Side-chain changes in a minibinder against a Nocardioides acyl-CoA thioesterase

Target, an acyl-CoA thioesterase from Nocardioides: MHHSLSFDLSYADTDPSGLVYFAAWFPWMERCQSAWFHAHGLRQDTMLAEQGFGTVTRRAECDYLAATALYDPITVTTTIAEVGRTSFTTQHDFVRDADGVLVARGRLVIVTVDPQGQAVPVPEPIRTGLGA

Starting binder, 70 residues: GKKYRLTLEFFAPNASEQEKKILKYLKEIKSNLDEPDEDVKKEFDKVAEKFLEDTKEEEPNLKVKLEELN

Here is the predicted structure of the unmutated complex.
């Protein structure tokens, strides 16, 4: 199972000279993960109240593998790399559409929590529906 | 070009807020992989040190690291 979004790098992602900031990939990881949850019936704005769990990021990694520039067409693809007892890991592959080069790779370790912030077992929709 | 790995670790219940703060600090640093490795890492380390010092009382266990990959 996976989820993909396609976009062009914009001034939101670069400095005025067109060079990409280190921080640029992280919002796209979040957008793609959020869209994937929503596609599986999980609304991140209400799931804590409605389903009793939320998520917090414990660890984030980004590998910067090739130079990119303003207007490069990118497709991010999010997969579940691991599912632990109370955490799961997403992987985010950023591929430049023009030449198929993997330009960046993100990994997020995400803990599932209750309303008190205590770690809880990864809910079944995430554990079974995501195929990790 | 040069390749890097950024690692951020959060140990507090407000990890989402800390992630947003570090990304704000990092938005000034370009990932220009064609620049000399020494300059990119120096600039990153300076920003990371400032961020960790600014958050030390609230989040003493935060970790921020940039590594060259080879």
């Amino acid at each position: 199972m996976h989820h993909s979004l396609s976009f062009d790098l914009s001034y939101a992602d670069t400095d005025p000279s067109g060079l990409v900031y280190f921080a640029a990939w992280f919002p796209w990881m979040e957008r793609c993960q959020s869209a994937w949850f929503h596609a599986h019936g999980l609304r991140q704005d209400t799931m804590l109240a409605e389903q009793g769990f939320g998520t917090v990021t414990r660890r984030a990694e980004c590998d910067y593998l090739a130079a990119t520039a303003l207007y490069d067409p990118i497709t991010v693809t999010t997969t579940i790399a691991e599912v632990g007892r109370t955490s799961f890991t997403t992987q985010h592959d950023f591929v430049r559409d023009a030449d198929g080069v993997l330009v960046a790779r993100g990994r997020l370790v995400i803990v599932t929590v209750d309303p008190q912030g205590q770690a809880v077992p990864v809910p079944e929709p995430i554990r079974t529906g995501l195929g990790a | 070009g040069k390749k890097y790995r950024l690692t951020l670790e959060f140990f507090a219940p407000n990890a989402s807020e800390q992630e947003k703060k570090i990304l704000k600090y990092l938005k000034e640093i370009k990932s220009n992989l064609d620049e000399p490795d020494e300059d990119v890492k120096k600039e990153f380390d300076k920003v990371a040190e400032k961020f960790l010092e600014d958050t030390k009382e609230e989040e003493p266990n935060l970790k921020v690291k940039l590594e060259e990959l080879n």

The site combines a target strand, running from Thr55 to Tyr64, with a helical surface bearing Leu19, Phe22, Ala23, Phe26 and Pro27. The binder's first strand pairs with the target strand through backbone hydrogen bonds, and its first helix lies against the helical surface. All structures here are computed, and each outcome reflects how a prediction model scores the interface, with nothing measured. Every mutant is compared with the parent, the best design so far.

The first mutant has arginine in place of Tyr4, in the binder's first strand, and leucine in place of loop residue Glu35. Predicted affinity decreases. Arginine keeps the backbone hydrogen bond to target Tyr64 but loses the ring's packing against it. Position 35 has no steady contact in either form, so the lost aromatic packing is the more visible explanation.

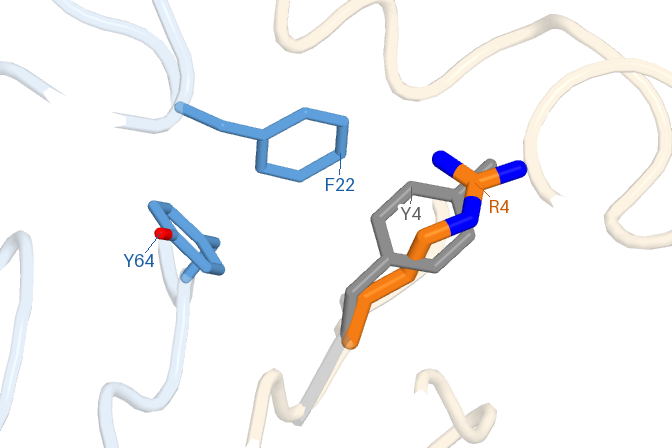
Arginine in place of Tyr4 near target Phe22 and Tyr64, with the old side chain gray, the new one orange and target residues blue. Throughout, dashed lines are the polar contacts of just the one model drawn; the discussion ignores those that don't recur across predictions.

With aspartate in place of Asn32, ending the first helix, and isoleucine in place of Leu33 just beyond, the binder underperforms in silico. Aspartate packs against target Leu19 as asparagine does, but brings a charge to that nonpolar neighbor. Isoleucine trades contact with the target's Tyr64 to Ala67 stretch for Phe22 and Tyr64. Either change could be responsible.

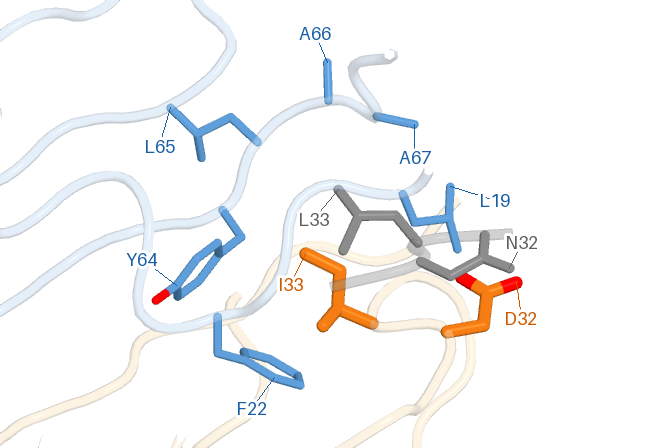
Aspartate in place of Asn32 and isoleucine in place of Leu33, with target Leu19, Phe22 and Tyr64 to Ala67.

Alanine in place of first-helix Leu23, together with glycine in place of Leu33, is predicted to be strongly deleterious. The model no longer places the binder with confidence. In the parent, Leu23 covers target Ala23 and Phe26 while Leu33 rests on Tyr64 to Ala67, so trimming both probably removes too much nonpolar surface.

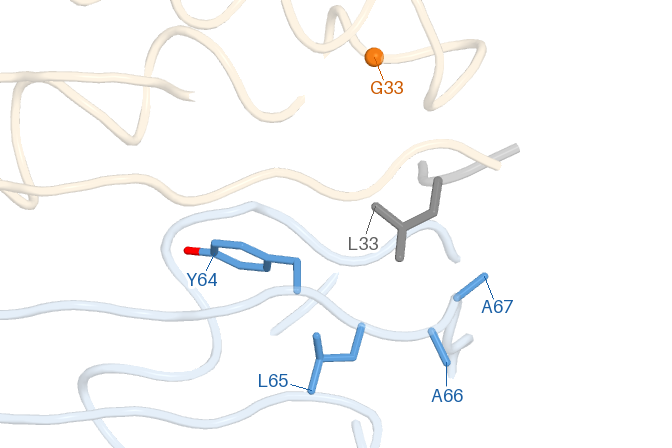
Glycine in place of Leu33, overlaid on the parent's pose beside target Tyr64 to Ala67.

Next, the first helix takes leucine in place of Ile29 and asparagine in place of Lys30. Predicted affinity is lower. Position 29 loses its packing and backbone hydrogen bond with target Phe22. Neutral asparagine cannot replace the lysine's salt bridge to target Asp15, and it leaves Leu19 as well. Binder Ser31 also loses its backbone bond to target Val20, suggesting that this end of the helix loosens.

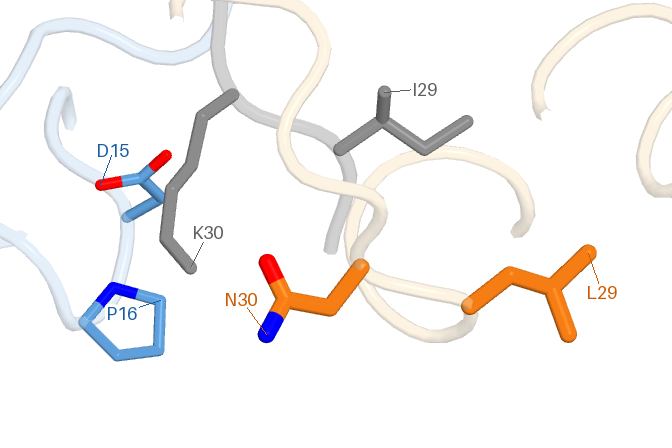
Leucine in place of Ile29 and asparagine in place of Lys30 near target Asp15 and Pro16, with the parent overlaid on the new pose.

A mutant with arginine in place of Lys3 and aspartate in place of Tyr4, where the first strand begins, is far inferior by the score. No reliable pose emerges. The parent packs Lys3 against target Leu65 and Tyr4 against Tyr64. Arginine is the conservative change, so suspicion falls on aspartate, a poor strand former with no ring to offer.

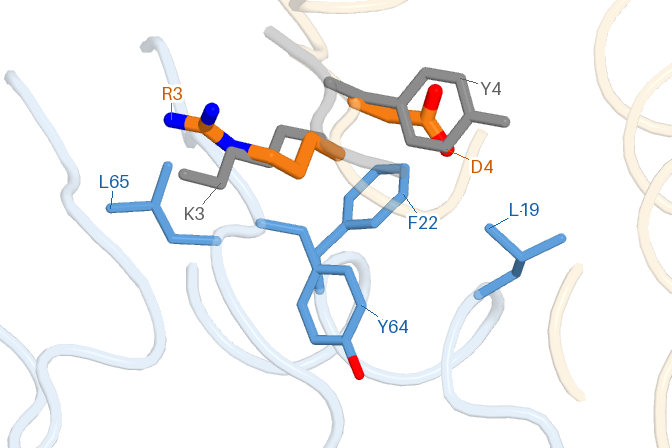
Arginine in place of Lys3 and aspartate in place of Tyr4, near target Phe22, Tyr64 and Leu65.

Arginine in place of Tyr4 returns, now with asparagine in place of Ile29, and predicted affinity decreases sharply. Position 4 again keeps only its backbone bond to target Tyr64. Polar Asn29 loses hold of target Phe22, while binder Lys30 and Ser31 lose their bonds to target Asp15 and Val20. Both replacements of Ile29 coincide with a looser helix end, hinting that isoleucine helps seat it.

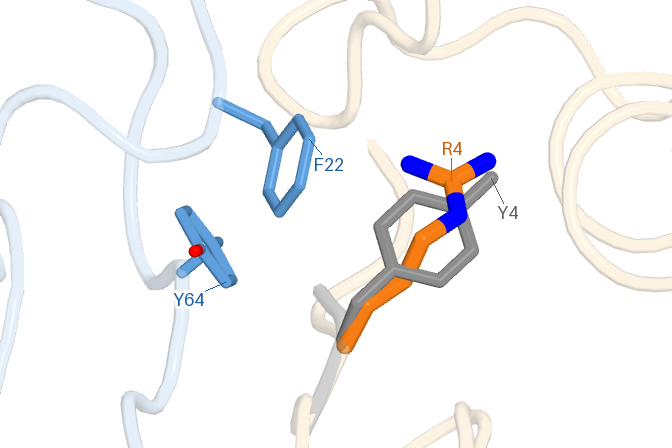
Arginine in place of Tyr4, beside target Phe22 and Tyr64.

Phenylalanine in place of Leu26 and arginine in place of Lys30, both in the first helix, make a mutant that underperforms badly in silico. Leu26 only grazes target Phe22 and Ala23, whereas the new ring packs against target Phe26. Arginine reaches target Tyr21 instead of Asp15 and Leu19. The binder shifts and loses backbone bonds to target Phe22 and Val20, perhaps because the larger side chains do not fit the original arrangement.

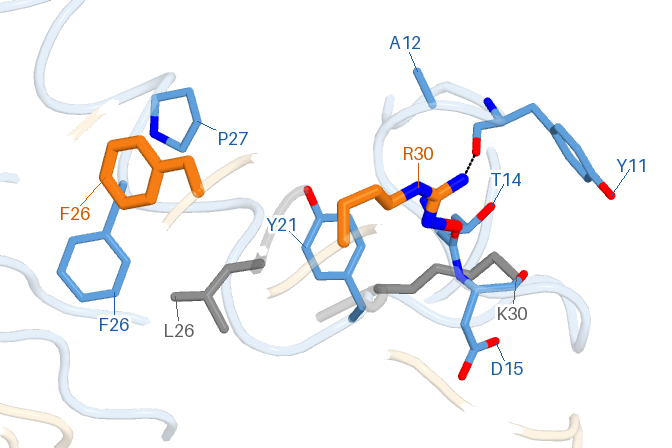
Phenylalanine in place of Leu26 and arginine in place of Lys30 near target Asp15, Tyr21 and Phe26, with the parent overlaid on the new pose.

With aspartate in place of Asn14, in the loop after the first strand, and isoleucine in place of Leu33, predicted affinity increases. The contacts do little to explain it. Asp14 brushes target Thr55, where asparagine has no steady contact, and Ile33 gives up the Tyr64 to Ala67 stretch for a light touch on target Leu19. Isoleucine also appears in an earlier, inferior mutant, so its own contribution is uncertain. This mutant becomes the parent.

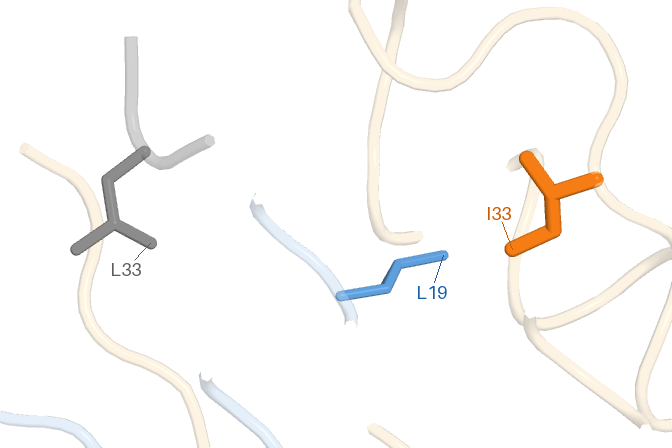
Isoleucine in place of Leu33 near target Leu19, with the previous parent overlaid on the new pose.

Aspartate in place of Asn32 plus leucine in place of Glu35 is predicted to be highly deleterious. Asn32 has no steady contact in this parent, but aspartate settles against target Leu19, possibly an awkward spot for a charge. Position 35 still has no steady partner, and binder Tyr4 loses target Phe22. Both changes occur in earlier inferior mutants, though neither is tested alone.

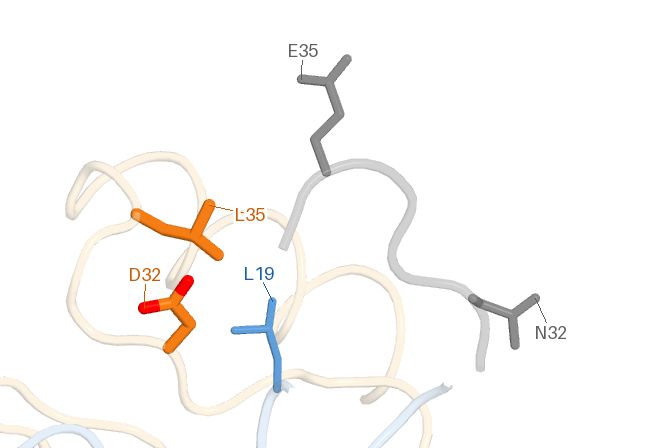
Aspartate in place of Asn32 and leucine in place of Glu35, with target Leu19.

The next mutant puts tyrosine in place of Leu6 in the first strand and aspartate in place of Leu66 in the second. Predicted affinity is much lower, and the pose is uncertain. In the parent, Leu6 fits against target Phe26 and Tyr64, and Leu66 against Phe22. Tyrosine may crowd this aromatic patch, while aspartate would be costly to bury there.

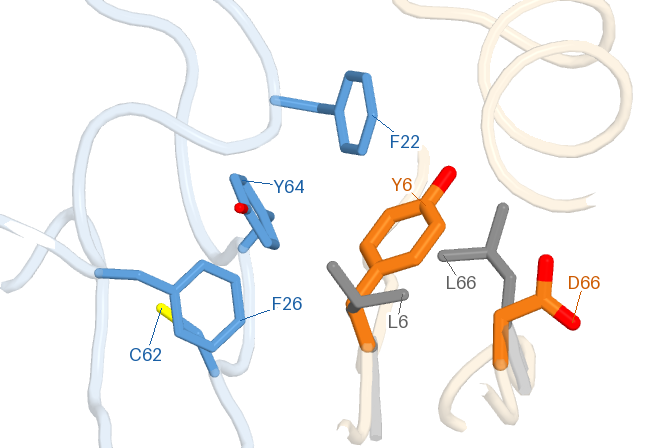
Tyrosine in place of Leu6 and aspartate in place of Leu66, with target Phe22, Phe26, Cys62 and Tyr64.

Leucine in place of Ala15, at the start of the first helix, and alanine in place of Ile33 give a mutant far inferior by the score. It has no dependable pose. The original residues only skim target Gln44 and Leu19, respectively, so lost contacts explain little. Leucine may lack room, or position 33 may need bulk, as the glycine mutant also suggests.

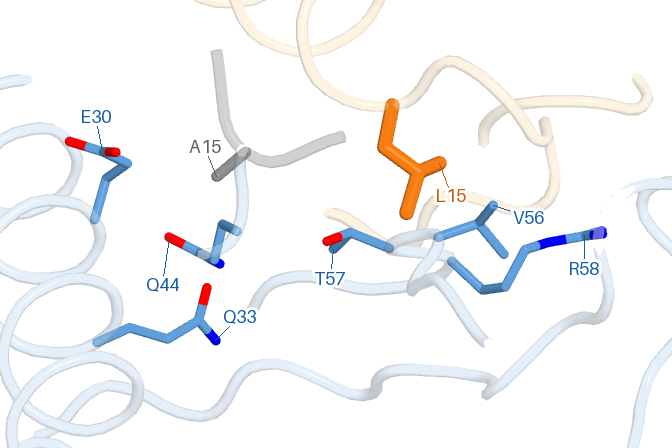
Leucine in place of Ala15, overlaid on the parent's pose near target Gln33, Gln44 and Val56 to Arg58.

With glycine in place of first-strand Arg5 and threonine in place of first-helix Ile22, predicted affinity decreases steeply. Glycine forfeits the salt bridge to target Asp63 and may make the strand too flexible. The smaller, more polar threonine loses the packing against target Phe26. The binder shifts, and its Val40 comes away from target Phe22.

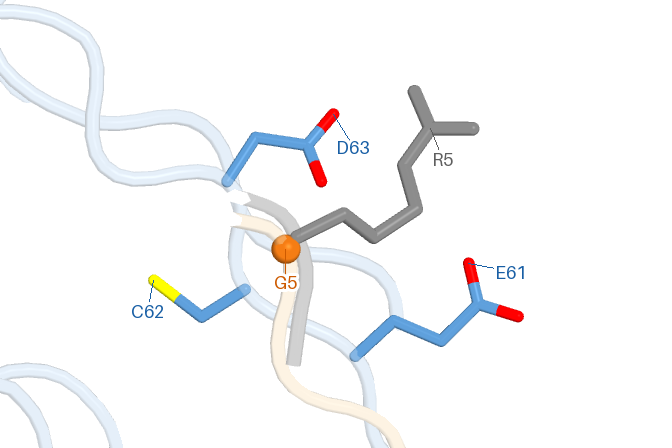
Glycine in place of Arg5, opposite target Glu61, Cys62 and Asp63.

Isoleucine in place of Leu23 and methionine in place of Leu26, both in the first helix, are together predicted to be deleterious. Position 23 still packs against target Pro27, and methionine adds target Phe22 to the leucine's Ala23 and Phe26. However, binder Tyr4 loses target Phe22 and binder Lys30 loses target Leu19. A gain at one position may come at its neighbors' expense.

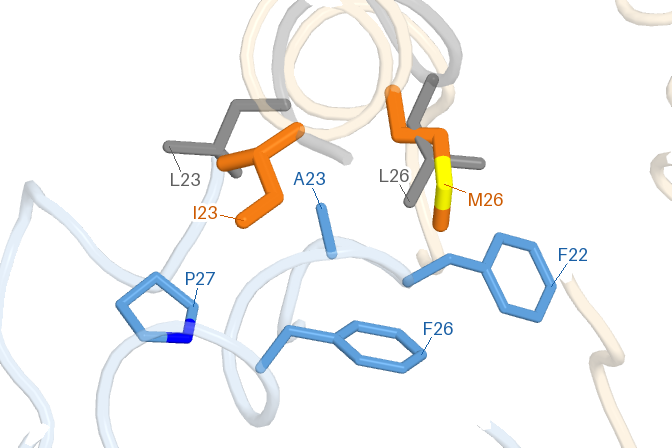
Isoleucine in place of Leu23 and methionine in place of Leu26, against target Phe22, Ala23, Phe26 and Pro27.

A mutant with aspartate in place of Ser16 and phenylalanine in place of Lys30, at opposite ends of the first helix, outperforms the parent in silico. Phenylalanine gives up the salt bridge to target Asp15 and contact with Val20, and packs against Leu19 and Phe22, a natural setting for a ring. Binder Arg5 gains a salt bridge to target Glu61. Position 16 makes no steady contact either way, although aspartate can stabilize the start of a helix, so the ring cannot take sole credit. Both changes pass into the new parent.

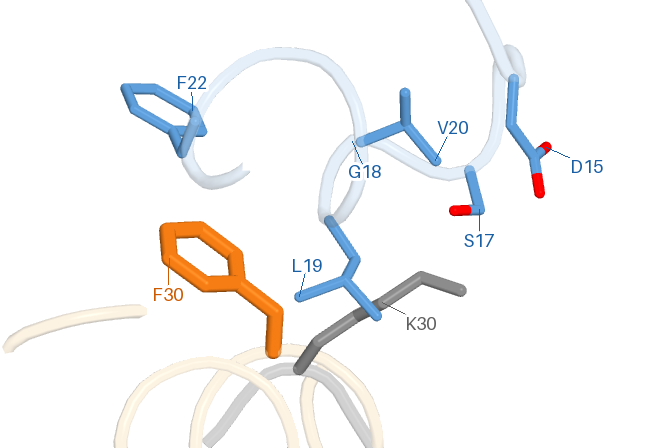
Phenylalanine in place of Lys30, near target Asp15, Leu19, Val20 and Phe22.

Glutamine in place of Phe10, just past the first strand, is combined with leucine in place of Ile22. Predicted affinity is far lower. Glutamine retains a backbone bond to target Arg58 but loses the ring's packing on Thr57, Arg59 and Ala60. Leucine loses target Phe26 and Ala60. Since threonine also loses contact here, position 22 may need isoleucine's shape as well as its hydrophobicity.

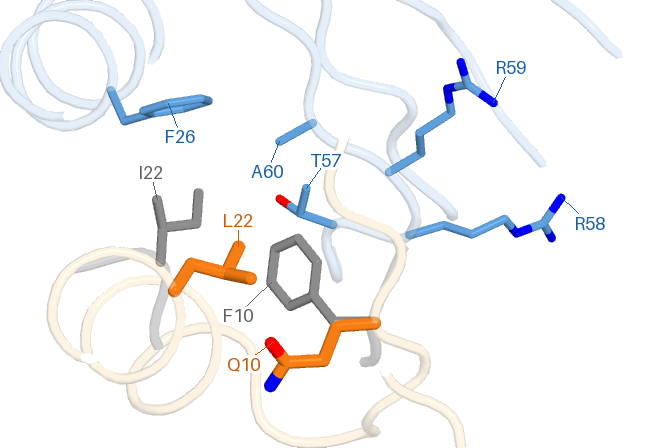
Glutamine in place of Phe10 and leucine in place of Ile22, with target Phe26 and Thr57 to Ala60.

With methionine in place of loop residue Pro13 and alanine in place of second-helix Val40, the binder is inferior by the score. Methionine, like proline, only brushes target Thr55 and Val56. Alanine appears too short to reach target Phe22, and binder Tyr4 also loses its packing against target Phe22 and Tyr64. A weakened nonpolar cluster is plausible, as is a floppier loop.

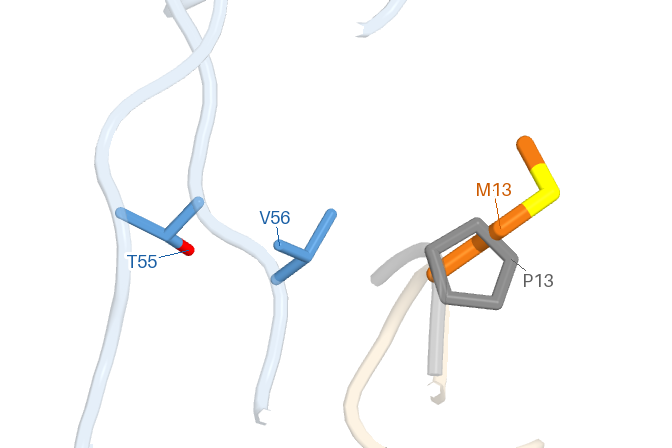
Methionine in place of Pro13, beside target Thr55 and Val56.

Glutamine in place of Leu8 and lysine in place of Glu9, both in the first strand, cause predicted affinity to decrease greatly. No convincing pose remains. In the parent, Leu8 makes a backbone bond to target Ala60, and Glu9 lies lightly against target Arg58 and Arg59. Lysine may be repelled by those arginines, and glutamine may disturb the strand's nonpolar face.

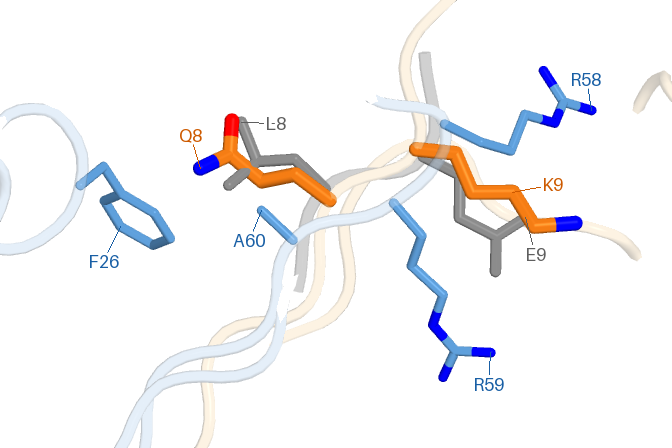
Glutamine in place of Leu8 and lysine in place of Glu9, near target Phe26, Arg58, Arg59 and Ala60.

Isoleucine in place of Arg5 and leucine in place of first-helix Lys27 are jointly predicted to be very deleterious. The binder's placement becomes unreliable. Lys27 makes only marginal contact with target Leu19, whereas Arg5 forms salt bridges with target Glu61 and Asp63. Isoleucine suits strands well, so this result and the glycine mutant together suggest that the positive charge matters.

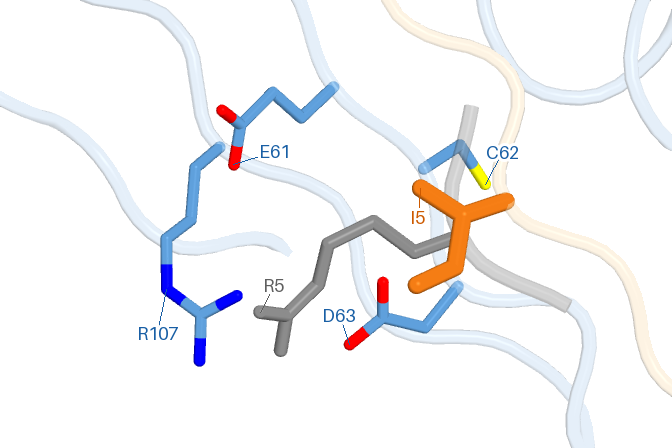
Isoleucine in place of Arg5, with target Glu61, Asp63 and Arg107.

With glycine in place of loop residue Ala12 and tyrosine in place of first-helix Glu19, the mutant underperforms by a wide margin in silico. Tyrosine removes a like-charge pairing with target Glu30 and exchanges packing on Pro27 for Phe26, Glu30 and Ala60. Yet the pose shifts, position 12 loses its backbone bond to target Thr57, and binder Phe10 leaves target Arg59 and Ala60. The new ring may displace the binder, or glycine may loosen the loop.

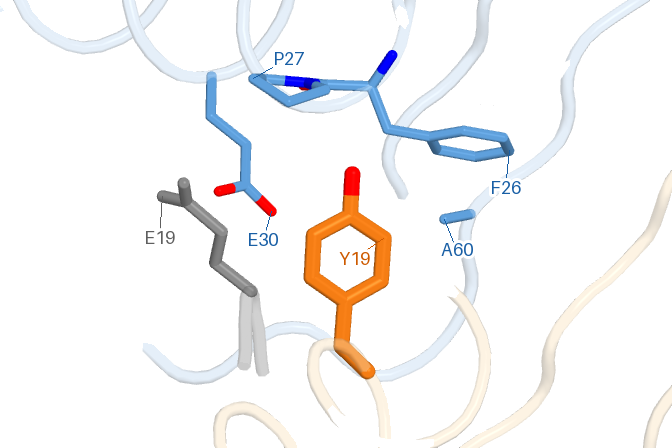
Tyrosine in place of Glu19 near target Phe26, Pro27, Glu30 and Ala60, with the parent overlaid on the new pose.

The best design overall carries Asp14, Asp16, Phe30 and Ile33. Its predicted affinity is far higher than the starting binder's, and its interface is modelled with confidence.

Final binder: GKKYRLTLEFFAPDADEQEKKILKYLKEIFSNIDEPDEDVKKEFDKVAEKFLEDTKEEEPNLKVKLEELN

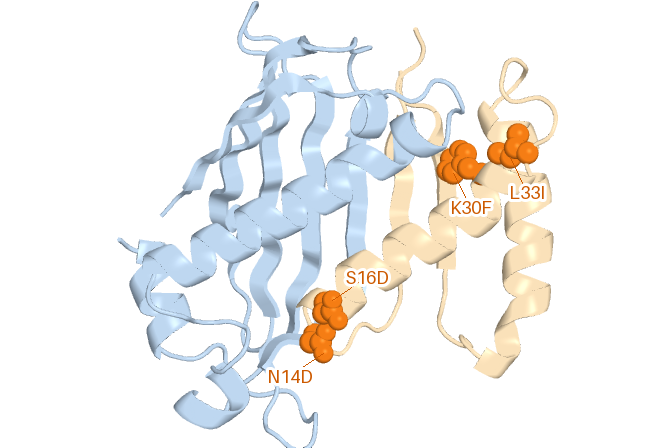
The final complex, with the target pale blue, the binder pale orange and side chains that differ from the start as orange spheres.

The predictions favor a binder that pairs along the target strand, with backbone bonds from its positions 4, 6, 8, 10 and 12 to target Tyr64, Cys62, Ala60, Arg58 and Thr57. They favor aromatic rings at 4 and 10, leucine at 6 and 8, and arginine at 5 facing target Glu61 and Asp63. Against the target's helical surface they favor closely fitted nonpolar residues: binder Ile22, Leu23 and Leu26 over target Ala23, Phe26 and Pro27, and binder Phe30, Val40 and Leu66 around target Phe22, with Ile29 retained nearby.

The predictions disfavor shrinking these side chains or making them polar, adding bulk at 6 or 26, putting glycine in the pairing segment, and placing lysine by target Arg58 and Arg59 or aspartate against target Leu19. Every mutant carries two changes, so these preferences for individual positions remain inferences.